Student: An arginine juts from a helix of this target, the cyclic-phosphate processing Receiver domain-containing protein from the Microgenomates group. How does the starting antibody Fv meet it?

Target: MAIRKKIVLREGKLYIWLDDRWNDEASTDRRPPEGWMPVADFSELKSLVKRAMKKGVLLGGLSFDNDLGDGKKEGKDCAEWIVQNYPEWFLGDEILKVHSDNSSARPLIEGHFNDVIDERKHNLMVEMKKMKQSGETLGY

Starting Fv: VH: EVQLVESGGGLVQPGGSLRLSCAASGFTISSYIMHWVRQAPGKGLEWLGEINLRFGTTDYADSVKGRFTISADTSKNTAYLQMNSLRAEDTAVYYCARLLEKELALALAYWGQGTLVTVSS VL: DIQMTQSPSSLSASVGDRVTITCRASQDIFFYLAWYQQKPGKAPKLLIYSASQLQSGVPSRFSGSGSGTDFTLTISSLQPEDFATYYCQQDVDDPYTFGQGTKVEIK

Co-folded model of the target and the binder:
């Protein structure tokens, strides 16, 4: 379950490009932007995310395609998994994108991303109300 | 300059308890994962466990799971190793260590000087 | 648990010698391997990470190679300060196990 390629960080943060065709000779438009770490499927994504968690690396961005090949979990399943298992990884300043033209999958992936960010904003609002009512100042 | 200083070692009877401290300077422990490693006299190195303060998780080697607890106090920039139900085979120098910053390697780049724990009647 | 076996357990060498120490993992650890140097009474010092990457401040006479299950630490020209015990460690999965160590002594 270890990732077999050198992991790239940009300014100490991890930027993940999920696309099964990222290394395809004919699909130059599927190549990751500079500083983005490519993964081709759900298994690679899981291995990378778990290792980043063990290292305490902050998330810089996600850019997901949906179609990851026959018989494999899709980008929408990957988005669901990551937000369900690691909601605290989303601090609100990440680049969260979909680079798929799949019109039915795009809103599902975006929905998972929006939901986790909205939950974080809600939690912060609740904490600020508690501090305002008690007269406390946030330590940040 | 990154520094780690262990303290709290000493002589303790079997079945006893002891708490070790790892005072950090030159960095903020809440931004890193802290590890504990021990070395019995004349023996090799044994990884004991880690604490990930960002996500509030700990992991332990089977040899100490259930008896040892890793914790931290971020206001004191200090990690702790609580050792309970101590046995003679727990006699060792205890080190705290911090991960290398580069890549996603889990190699231990910074070490304290160690503190000796002796478990003897 | 992943077991790490070092070879030899000890060796004697002279200043200027080329020294090779091996480490074998009980399962595929890819390149997730570190090498440490330890002198008596001192904490370990990281030499090599990710099998072949030289840690900052480590002399270039130290090098690491290998992947999968078989790894090598090489000292190209042994210096007086290199007499120490050397440990490998896998960092692919917890518990992050060490080899039993290799003591390098003056001939």
């Amino acid at each position: 379950m270890a990732i077999r390629k050198k992991i790239v960080l940009r300014e100490g943060k991890l930027y993940i490009w999920l696309d099964d065709r990222w290394n395809d000779e004919a699909s130059t438009d599927r190549r990751p932007p500079e500083g983005w770490m490519p993964v081709a499927d759900f298994s690679e994504l899981k291995s990378l995310v778990k290792r980043a968690m063990k290292k305490g690396v902050l998330l810089g961005g996600l850019s997901f395609d949906n179609d990851l090949g026959d018989g494999k979990k899709e980008g929408k399943d990957c988005a669901e998994w990551i937000v369900q298992n690691y909601p605290e990884w989303f601090l609100g300043d990440e680049i969260l994108k979909v680079h798929s033209d799949n019109s039915s999958a795009r809103p599902l992936i975006e929905g998972h991303f929006n939901d986790v960010i909205d939950e974080r904003k809600h939690n912060l609002m609740v904490e600020m109300k508690k501090m305002k009512q008690s007269g406390e100042t946030l330590g940040y | 300059e990154v520094q780690l200083v262990e303290s709290g070692g000493g002589l303790v009877q079997p079945g006893g308890s002891l708490r070790l401290s790892c005072a950090a300077s030159g960095f903020t422990i809440s931004s890193y994962i802290m590890h504990w490693v021990r070395q019995a006299p004349g023996k090799g190195l044994e990884w004991l466990g880690e604490i990930n303060l960002r996500f509030g998780t700990t992991d332990y080697a089977d040899s100490v799971k259930g008896r040892f607890t890793i914790s931290a106090d971020t206001s004191k920039n200090t990690a702790y190793l609580q050792m309970n139900s101590l046995r003679a085979e727990d006699t060792a120098v205890y080190y705290c260590a911090r991960l290398l910053e580069k890549e996603l390697a889990l190699a231990l780049a910074y070490w304290g000087q160690g503190t000796l724990v002796t478990v003897s009647s | 648990d992943i077991q790490m076996t070092q070879s030899p357990s000890s060796l004697s060498a002279s200043v200027g010698d080329r020294v090779t120490i091996t480490c074998r993992a009980s399962q595929d650890i890819f390149f997730y391997l570190a090498w440490y140097q330890q002198k008596p009474g001192k904490a370990p010092k990281l030499l090599i990470y990710s099998a072949s990457q030289l840690q900052s401040g480590v002399p270039s006479r130290f090098s690491g190679s290998g992947s999968g299950t078989d790894f090598t630490l090489t000292i190209s020209s042994l210096q007086p300060e290199d007499f120490a015990t050397y440990y490998c460690q896998q960092d692919v999965d917890d518990p992050y196990t060490f080899g039993q160590g290799t003591k390098v002594e003056i001939k």

Tutor: That is Arg51. I mark binder residues HC or LC for heavy or light chain, leave target residues without a prefix, and number each chain sequentially. LC Asp91 forms a salt bridge with Arg51, while LC Tyr32, HC Leu104 and HC Leu106 lie against it. Both leucines also touch Lys55. All structures and binding effects here are predictions, not measurements, and may be mistaken. Each variant is made from and compared with the reference, the best design so far.

Student: Does HC threonine 28 to serine sacrifice binding strength?

Tutor: No, predicted strength is preserved. Neither side chain makes a lasting contact with the target, so the lost methyl group probably matters little. The starting design remains the reference.

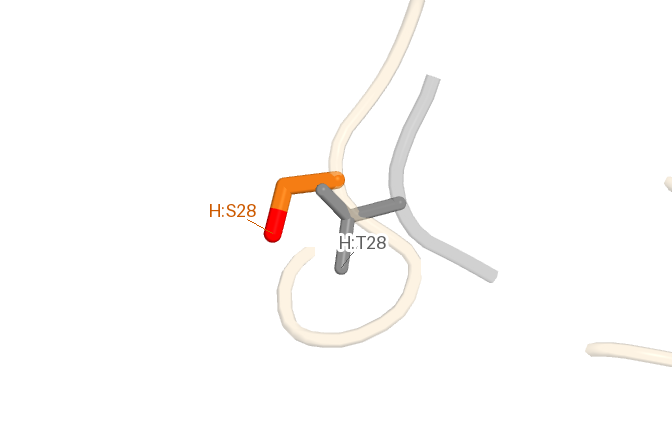
HC threonine 28 to serine, with the old side chain gray and the new orange; target residues, blue in close-ups, are too distant to appear. Throughout, dashed lines are the polar contacts of just the one model drawn; the text follows the consensus of the predictions, so the two can differ.

Student: Is LC phenylalanine 31 to isoleucine, with LC aspartate 91 to glycine, favourable or unfavourable?

Tutor: Strongly unfavourable, by prediction. LC Phe31 rests on Arg4 in the reference, and glycine cannot replace the salt bridge to Arg51. That lost charge pair is a plausible cause, but the variant cannot be placed reliably, and either mutation could contribute.

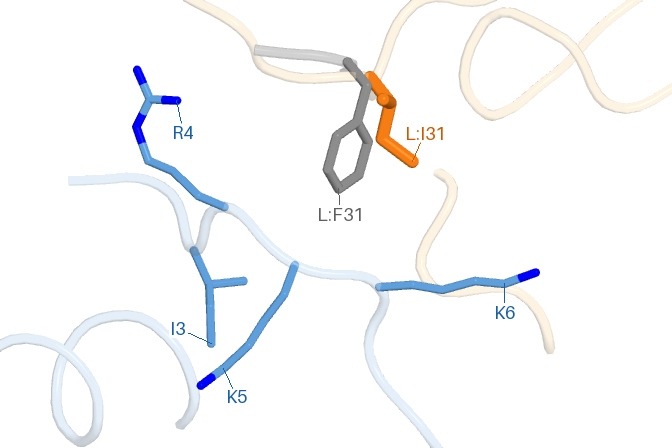
LC phenylalanine 31 to isoleucine, beside target Arg4, Lys5 and Lys6.

Student: Say we introduce HC leucine 100 to phenylalanine and LC tyrosine 96 to lysine. Gain, loss, or no real change?

Tutor: A predicted loss. In the reference, the backbone of HC Leu100 hydrogen-bonds to Lys55, and LC Tyr96 grazes Lys54. The new contacts are uncertain, though a lysine beside Lys54 could be repelled.

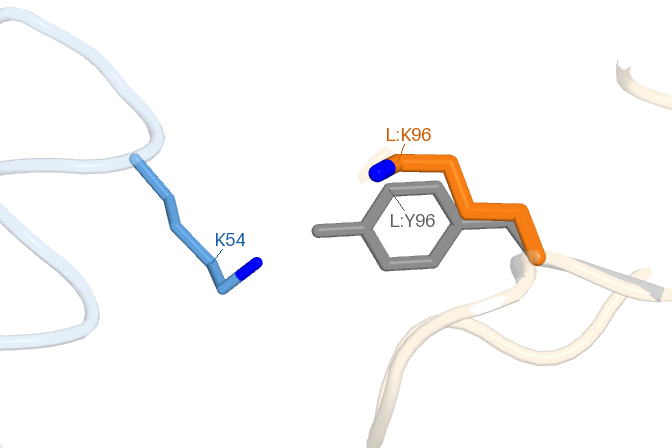
LC tyrosine 96 to lysine, beside target Lys54.

Student: What do HC asparagine 52 to leucine, HC leucine 106 to aspartate and LC phenylalanine 30 to leucine do to the complex?

Tutor: They are expected to weaken it greatly. HC Asn52 normally hydrogen-bonds to the Met53 backbone, LC Phe30 covers Ala2 and Arg4, and HC Leu106 lies along Arg51, Lys54 and Lys55. Those basic residues have hydrocarbon stems that may suit leucine better than aspartate. With three mutations and no dependable pose, the cause stays open.

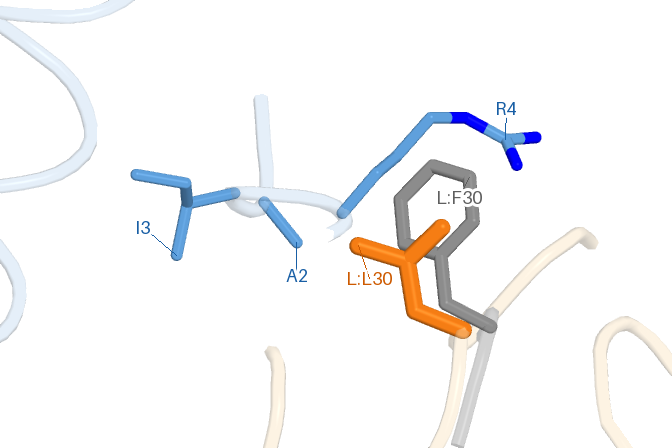
LC phenylalanine 30 to leucine, beside target Ala2, Ile3 and Arg4.

Student: Does HC asparagine 52 to tyrosine sacrifice strength?

Tutor: No, predicted strength improves. The hydrogen bond to Met53 gives way to a ring lying against Lys54, and the binder shifts. HC Leu104 reaches Leu14, and LC Phe30 meets Ser43 and Glu44. This packing apparently outweighs losing the HC Asp59 salt bridge to Lys54 and the contacts with Leu58 and Trp89. This variant becomes the reference.

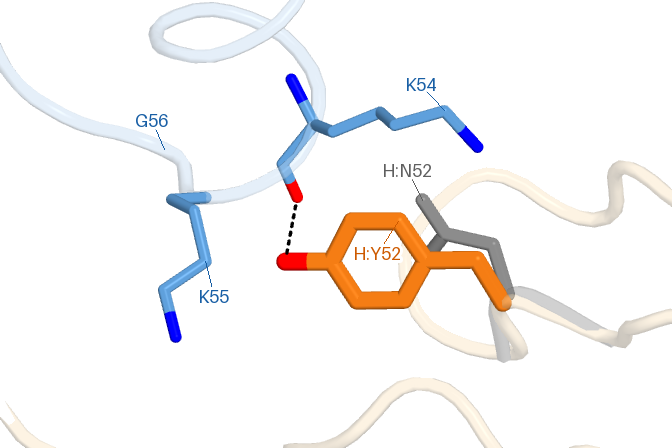
HC asparagine 52 to tyrosine, beside target Lys54, Lys55 and Gly56.

Student: Are HC glutamate 101 to aspartate, LC phenylalanine 30 to arginine and LC serine 50 to glutamate together favourable or unfavourable?

Tutor: Unfavourable, as modelled. LC Arg30 pairs with Glu44, LC Glu50 pairs with Arg4 and Arg51, and HC position 101 still has no stable contact. However, the ring over Ser43, Glu44 and Ser47 is gone, HC Leu104 leaves Leu14, and LC Phe31 trades Lys5 and Lys6 for Arg4. The new salt bridges seem not to repay that packing.

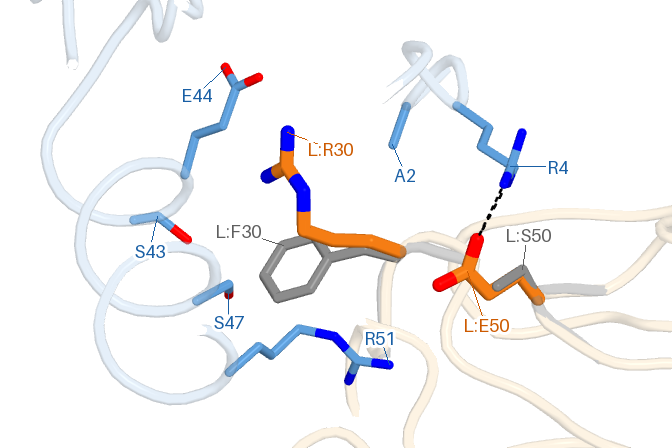
LC phenylalanine 30 to arginine and serine 50 to glutamate, with target Arg4, Glu44 and Arg51.

Student: Suppose we make only LC phenylalanine 30 to histidine. Gain, loss, or no real change?

Tutor: A computed loss. Histidine hydrogen-bonds to Ser43 and Ser47, but HC Leu104 no longer packs against Arg51, and LC Phe31 and LC Gln53 leave Lys6. Exposed serines already bond to water, so the new bonds may earn little.

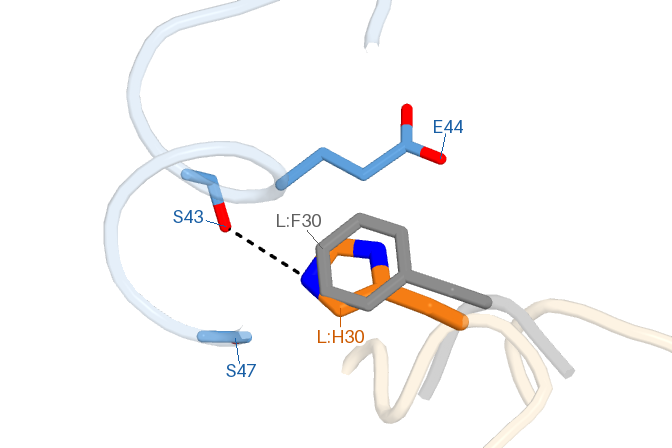
LC phenylalanine 30 to histidine, with target Ser43, Glu44 and Ser47.

Student: What do HC isoleucine 33 to valine, HC arginine 54 to tyrosine and LC aspartate 91 to glutamate do to binding strength?

Tutor: They weaken it in the prediction. HC Val33 still touches Lys54, LC Glu91 keeps the bonds to Arg51, and HC Tyr54 gives up only a glancing contact with Gly56. Elsewhere LC Phe30 leaves Ser47, while LC Asp93 gains a salt bridge to Lys50. These contacts do not explain the decline.

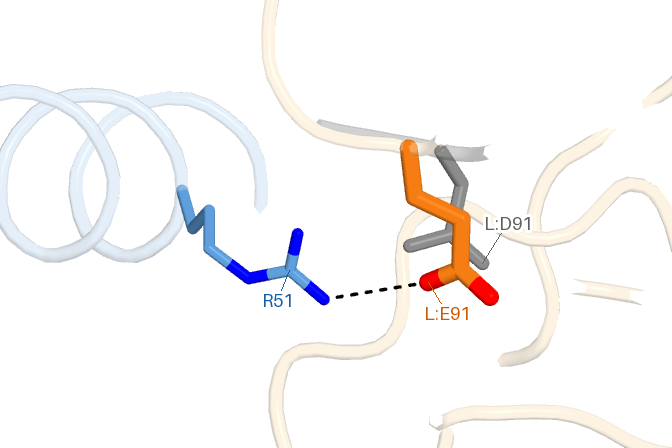
LC aspartate 91 to glutamate, with target Arg51.

Student: Does HC serine 31 to aspartate, with LC tyrosine 32 to methionine, sacrifice strength?

Tutor: Yes, a great deal of predicted strength. HC Ser31 has no regular partner, whereas LC Tyr32 sits against Ile7 and Arg51. Losing that ring is the likelier cause, although the mutations come together and no reliable pose emerges.

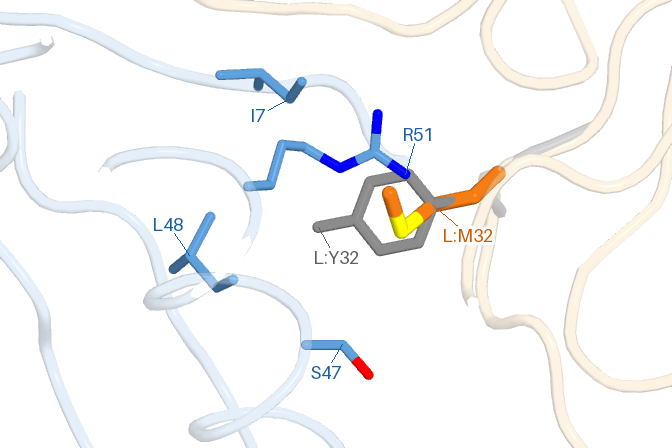
LC tyrosine 32 to methionine, near target Ile7 and Arg51.

Student: Tell me whether HC arginine 54 to lysine, HC phenylalanine 55 to arginine and LC serine 52 to tyrosine are favourable or unfavourable.

Tutor: Favourable, by prediction. HC Arg55 settles against Gly56, where phenylalanine only skims Met53. LC Tyr52 keeps serine's contact with Arg4, perhaps over a broader surface. HC Lys54 has no settled contact, and HC Tyr52 slips off Lys54. No single mutation can take the credit, and all three enter the reference.

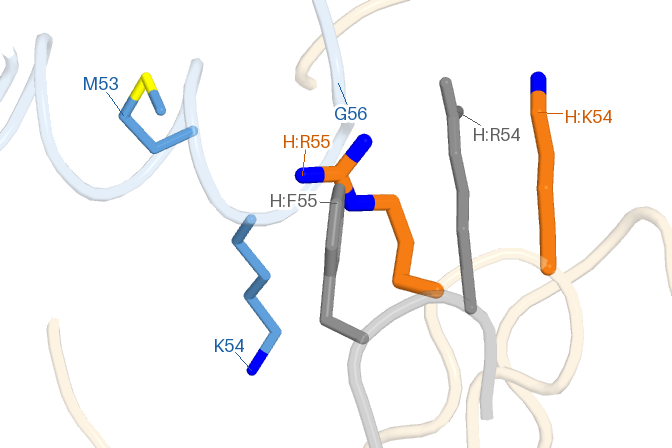
HC phenylalanine 55 to arginine and arginine 54 to lysine, near target Met53, Lys54 and Gly56.

Student: Say we add HC leucine 100 to threonine and HC glutamate 103 to proline. Gain, loss, or no real change?

Tutor: A large predicted loss. HC Leu100 has no persistent contact in this reference, and HC Glu103 touches Leu9. Proline restricts the backbone and might distort the loop carrying HC Leu104, but without a trustworthy pose that is conjecture.

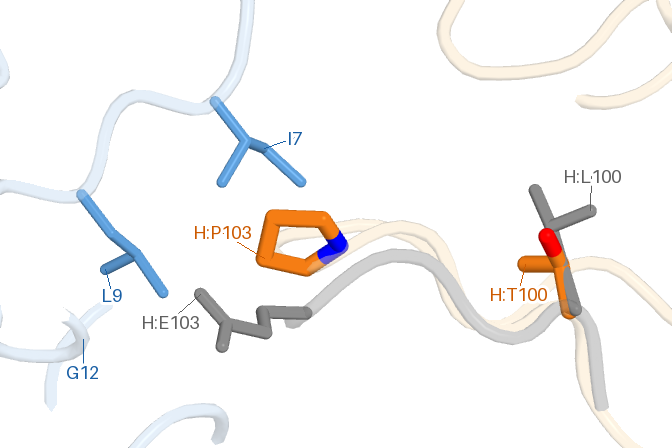
HC glutamate 103 to proline and leucine 100 to threonine, near target Ile7, Leu9 and Gly12.

Student: What do LC phenylalanine 31 to leucine and LC tyrosine 32 to tryptophan do to the complex?

Tutor: They weaken it, as modelled. Tryptophan keeps Arg51 and adds Ile7, Leu48 and a hydrogen bond to Ser47. But LC Phe31 spans Lys5, Lys6, Ile7 and Met37, and leucine retains only Lys5. That shrinkage, plus contacts lost elsewhere with Ser43, Lys54 and Gly56, may outweigh the additions.

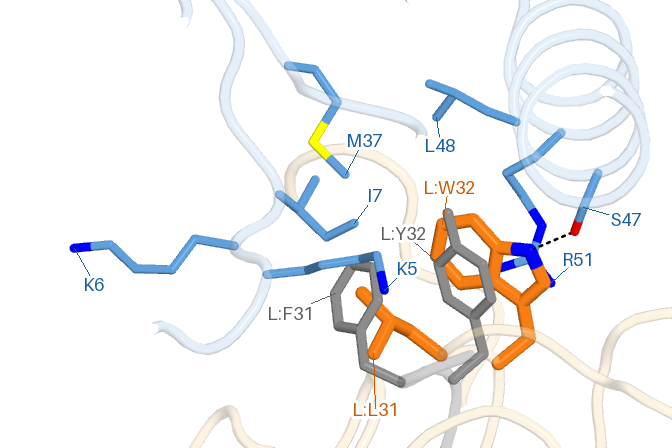
LC phenylalanine 31 to leucine and tyrosine 32 to tryptophan, with target Lys5, Ile7, Met37 and Arg51.

Student: Do HC tyrosine 52 to tryptophan, LC phenylalanine 31 to glutamate and LC tyrosine 32 to histidine sacrifice strength?

Tutor: Yes, computed strength falls. HC Trp52 meets Met53 and Lys54 in place of Lys55, LC His32 hydrogen-bonds to Arg51, and HC Arg55 moves from Gly56 to Asn85, Tyr86 and Glu88. LC Glu31 exchanges the ring's broad packing for a salt bridge to Arg4, plausibly a poor trade.

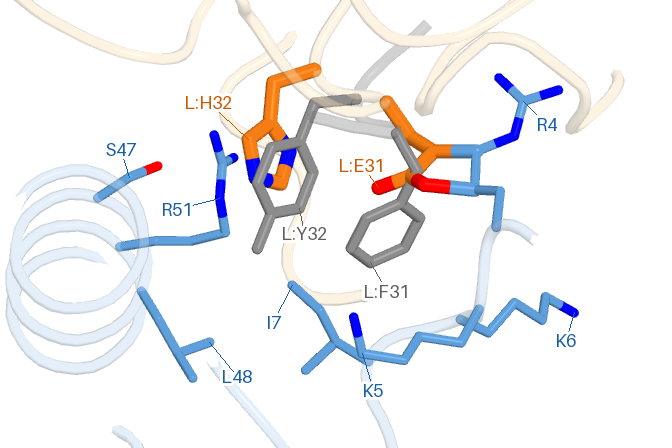
LC phenylalanine 31 to glutamate and tyrosine 32 to histidine, with target Arg4, Ile7 and Arg51.

Student: Is LC tyrosine 32 to valine alone favourable or unfavourable?

Tutor: Very unfavourable in the prediction, and here the position is isolated. The variant finds no convincing pose. A short, branched side chain probably cannot replace a flat ring against Arg51. That fits the steep decline in the methionine variant and the milder ones in the variants with tryptophan or histidine here.

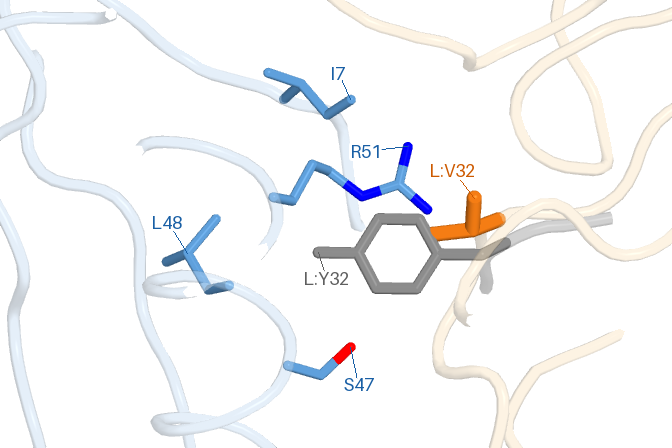
LC tyrosine 32 to valine, near target Ile7, Leu48 and Arg51.

Student: Imagine LC phenylalanine 31 to tyrosine with LC tyrosine 96 to lysine. Gain, loss, or no real change?

Tutor: A large expected loss, with the new contacts unresolved. The added hydroxyl may fit poorly near Ile7 and Met37. LC Tyr96 hydrogen-bonds to Lys54 in the reference, and lysine would put like charges together. Both variants carrying that lysine fare worse, though neither isolates it.

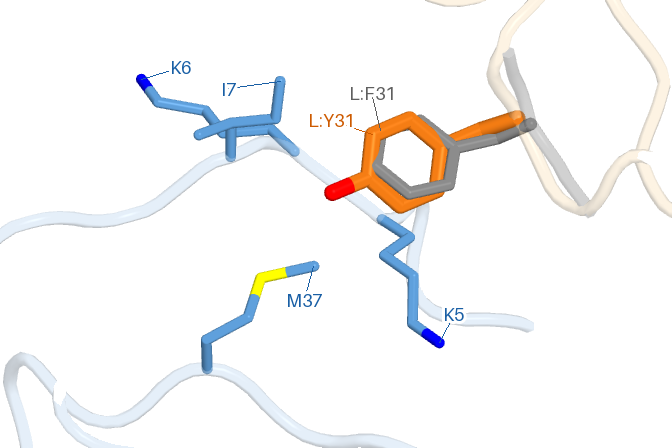
LC phenylalanine 31 to tyrosine, near target Lys5, Lys6, Ile7 and Met37.

Student: What do HC arginine 55 to methionine and HC leucine 99 to glutamate do to the complex?

Tutor: They are predicted to strengthen it. Methionine keeps the contact with Gly56, and HC Glu99 forms a salt bridge with Lys55, which leucine hardly reaches. The bridge is an appealing explanation, but removing a positive charge near this basic surface may help too. Both mutations join the reference.

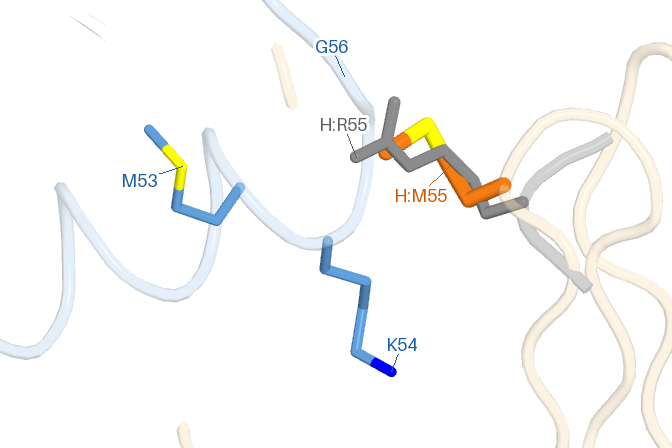
HC arginine 55 to methionine, near target Met53, Lys54 and Gly56.

Student: Which design is best overall?

Tutor: This reference, with a confidently modelled interface and predicted binding far better than at the start. It carries forward HC Tyr52, HC Lys54, HC Met55, HC Glu99 and LC Tyr52.

Final Fv: VH: EVQLVESGGGLVQPGGSLRLSCAASGFTISSYIMHWVRQAPGKGLEWLGEIYLKMGTTDYADSVKGRFTISADTSKNTAYLQMNSLRAEDTAVYYCARELEKELALALAYWGQGTLVTVSS VL: DIQMTQSPSSLSASVGDRVTITCRASQDIFFYLAWYQQKPGKAPKLLIYSAYQLQSGVPSRFSGSGSGTDFTLTISSLQPEDFATYYCQQDVDDPYTFGQGTKVEIK

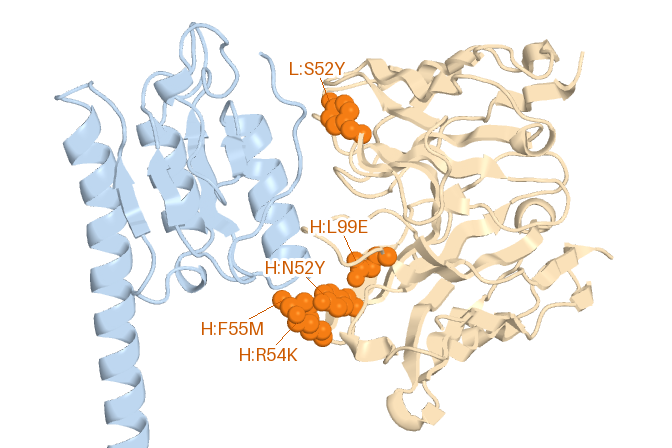
The final complex, with the target pale blue, the binder pale orange and side chains that differ from the start as orange spheres.

Student: So what does this target want from a binder?

Tutor: The predictions favour acids at the tips of its basic side chains: LC Asp91 for Arg51, HC Glu50 for Lys54 and HC Glu99 for Lys55. Along their stems, they favour leucines and rings. HC Leu106 touches all three, HC Tyr52 covers both lysines, and LC Tyr32 lies against Arg51. HC Leu104 also reaches hydrophobic Ile7, Leu9, Leu14 and Val57, while LC Tyr96 hydrogen-bonds to Lys54.

Beside that core, they favour phenylalanines: LC Phe30 over Ser43, Glu44 and Ser47, and LC Phe31 across Lys5, Lys6, Ile7 and Met37.

The clearest things to avoid are losing the ring of LC Tyr32 and replacing LC Phe30 with histidine. Combined mutations also caution against lysine facing Lys54, proline beside HC Leu104, and removing the acid that meets Arg51. Extra salt bridges and hydrogen bonds tend not to improve predicted binding when they come at the expense of broad packing.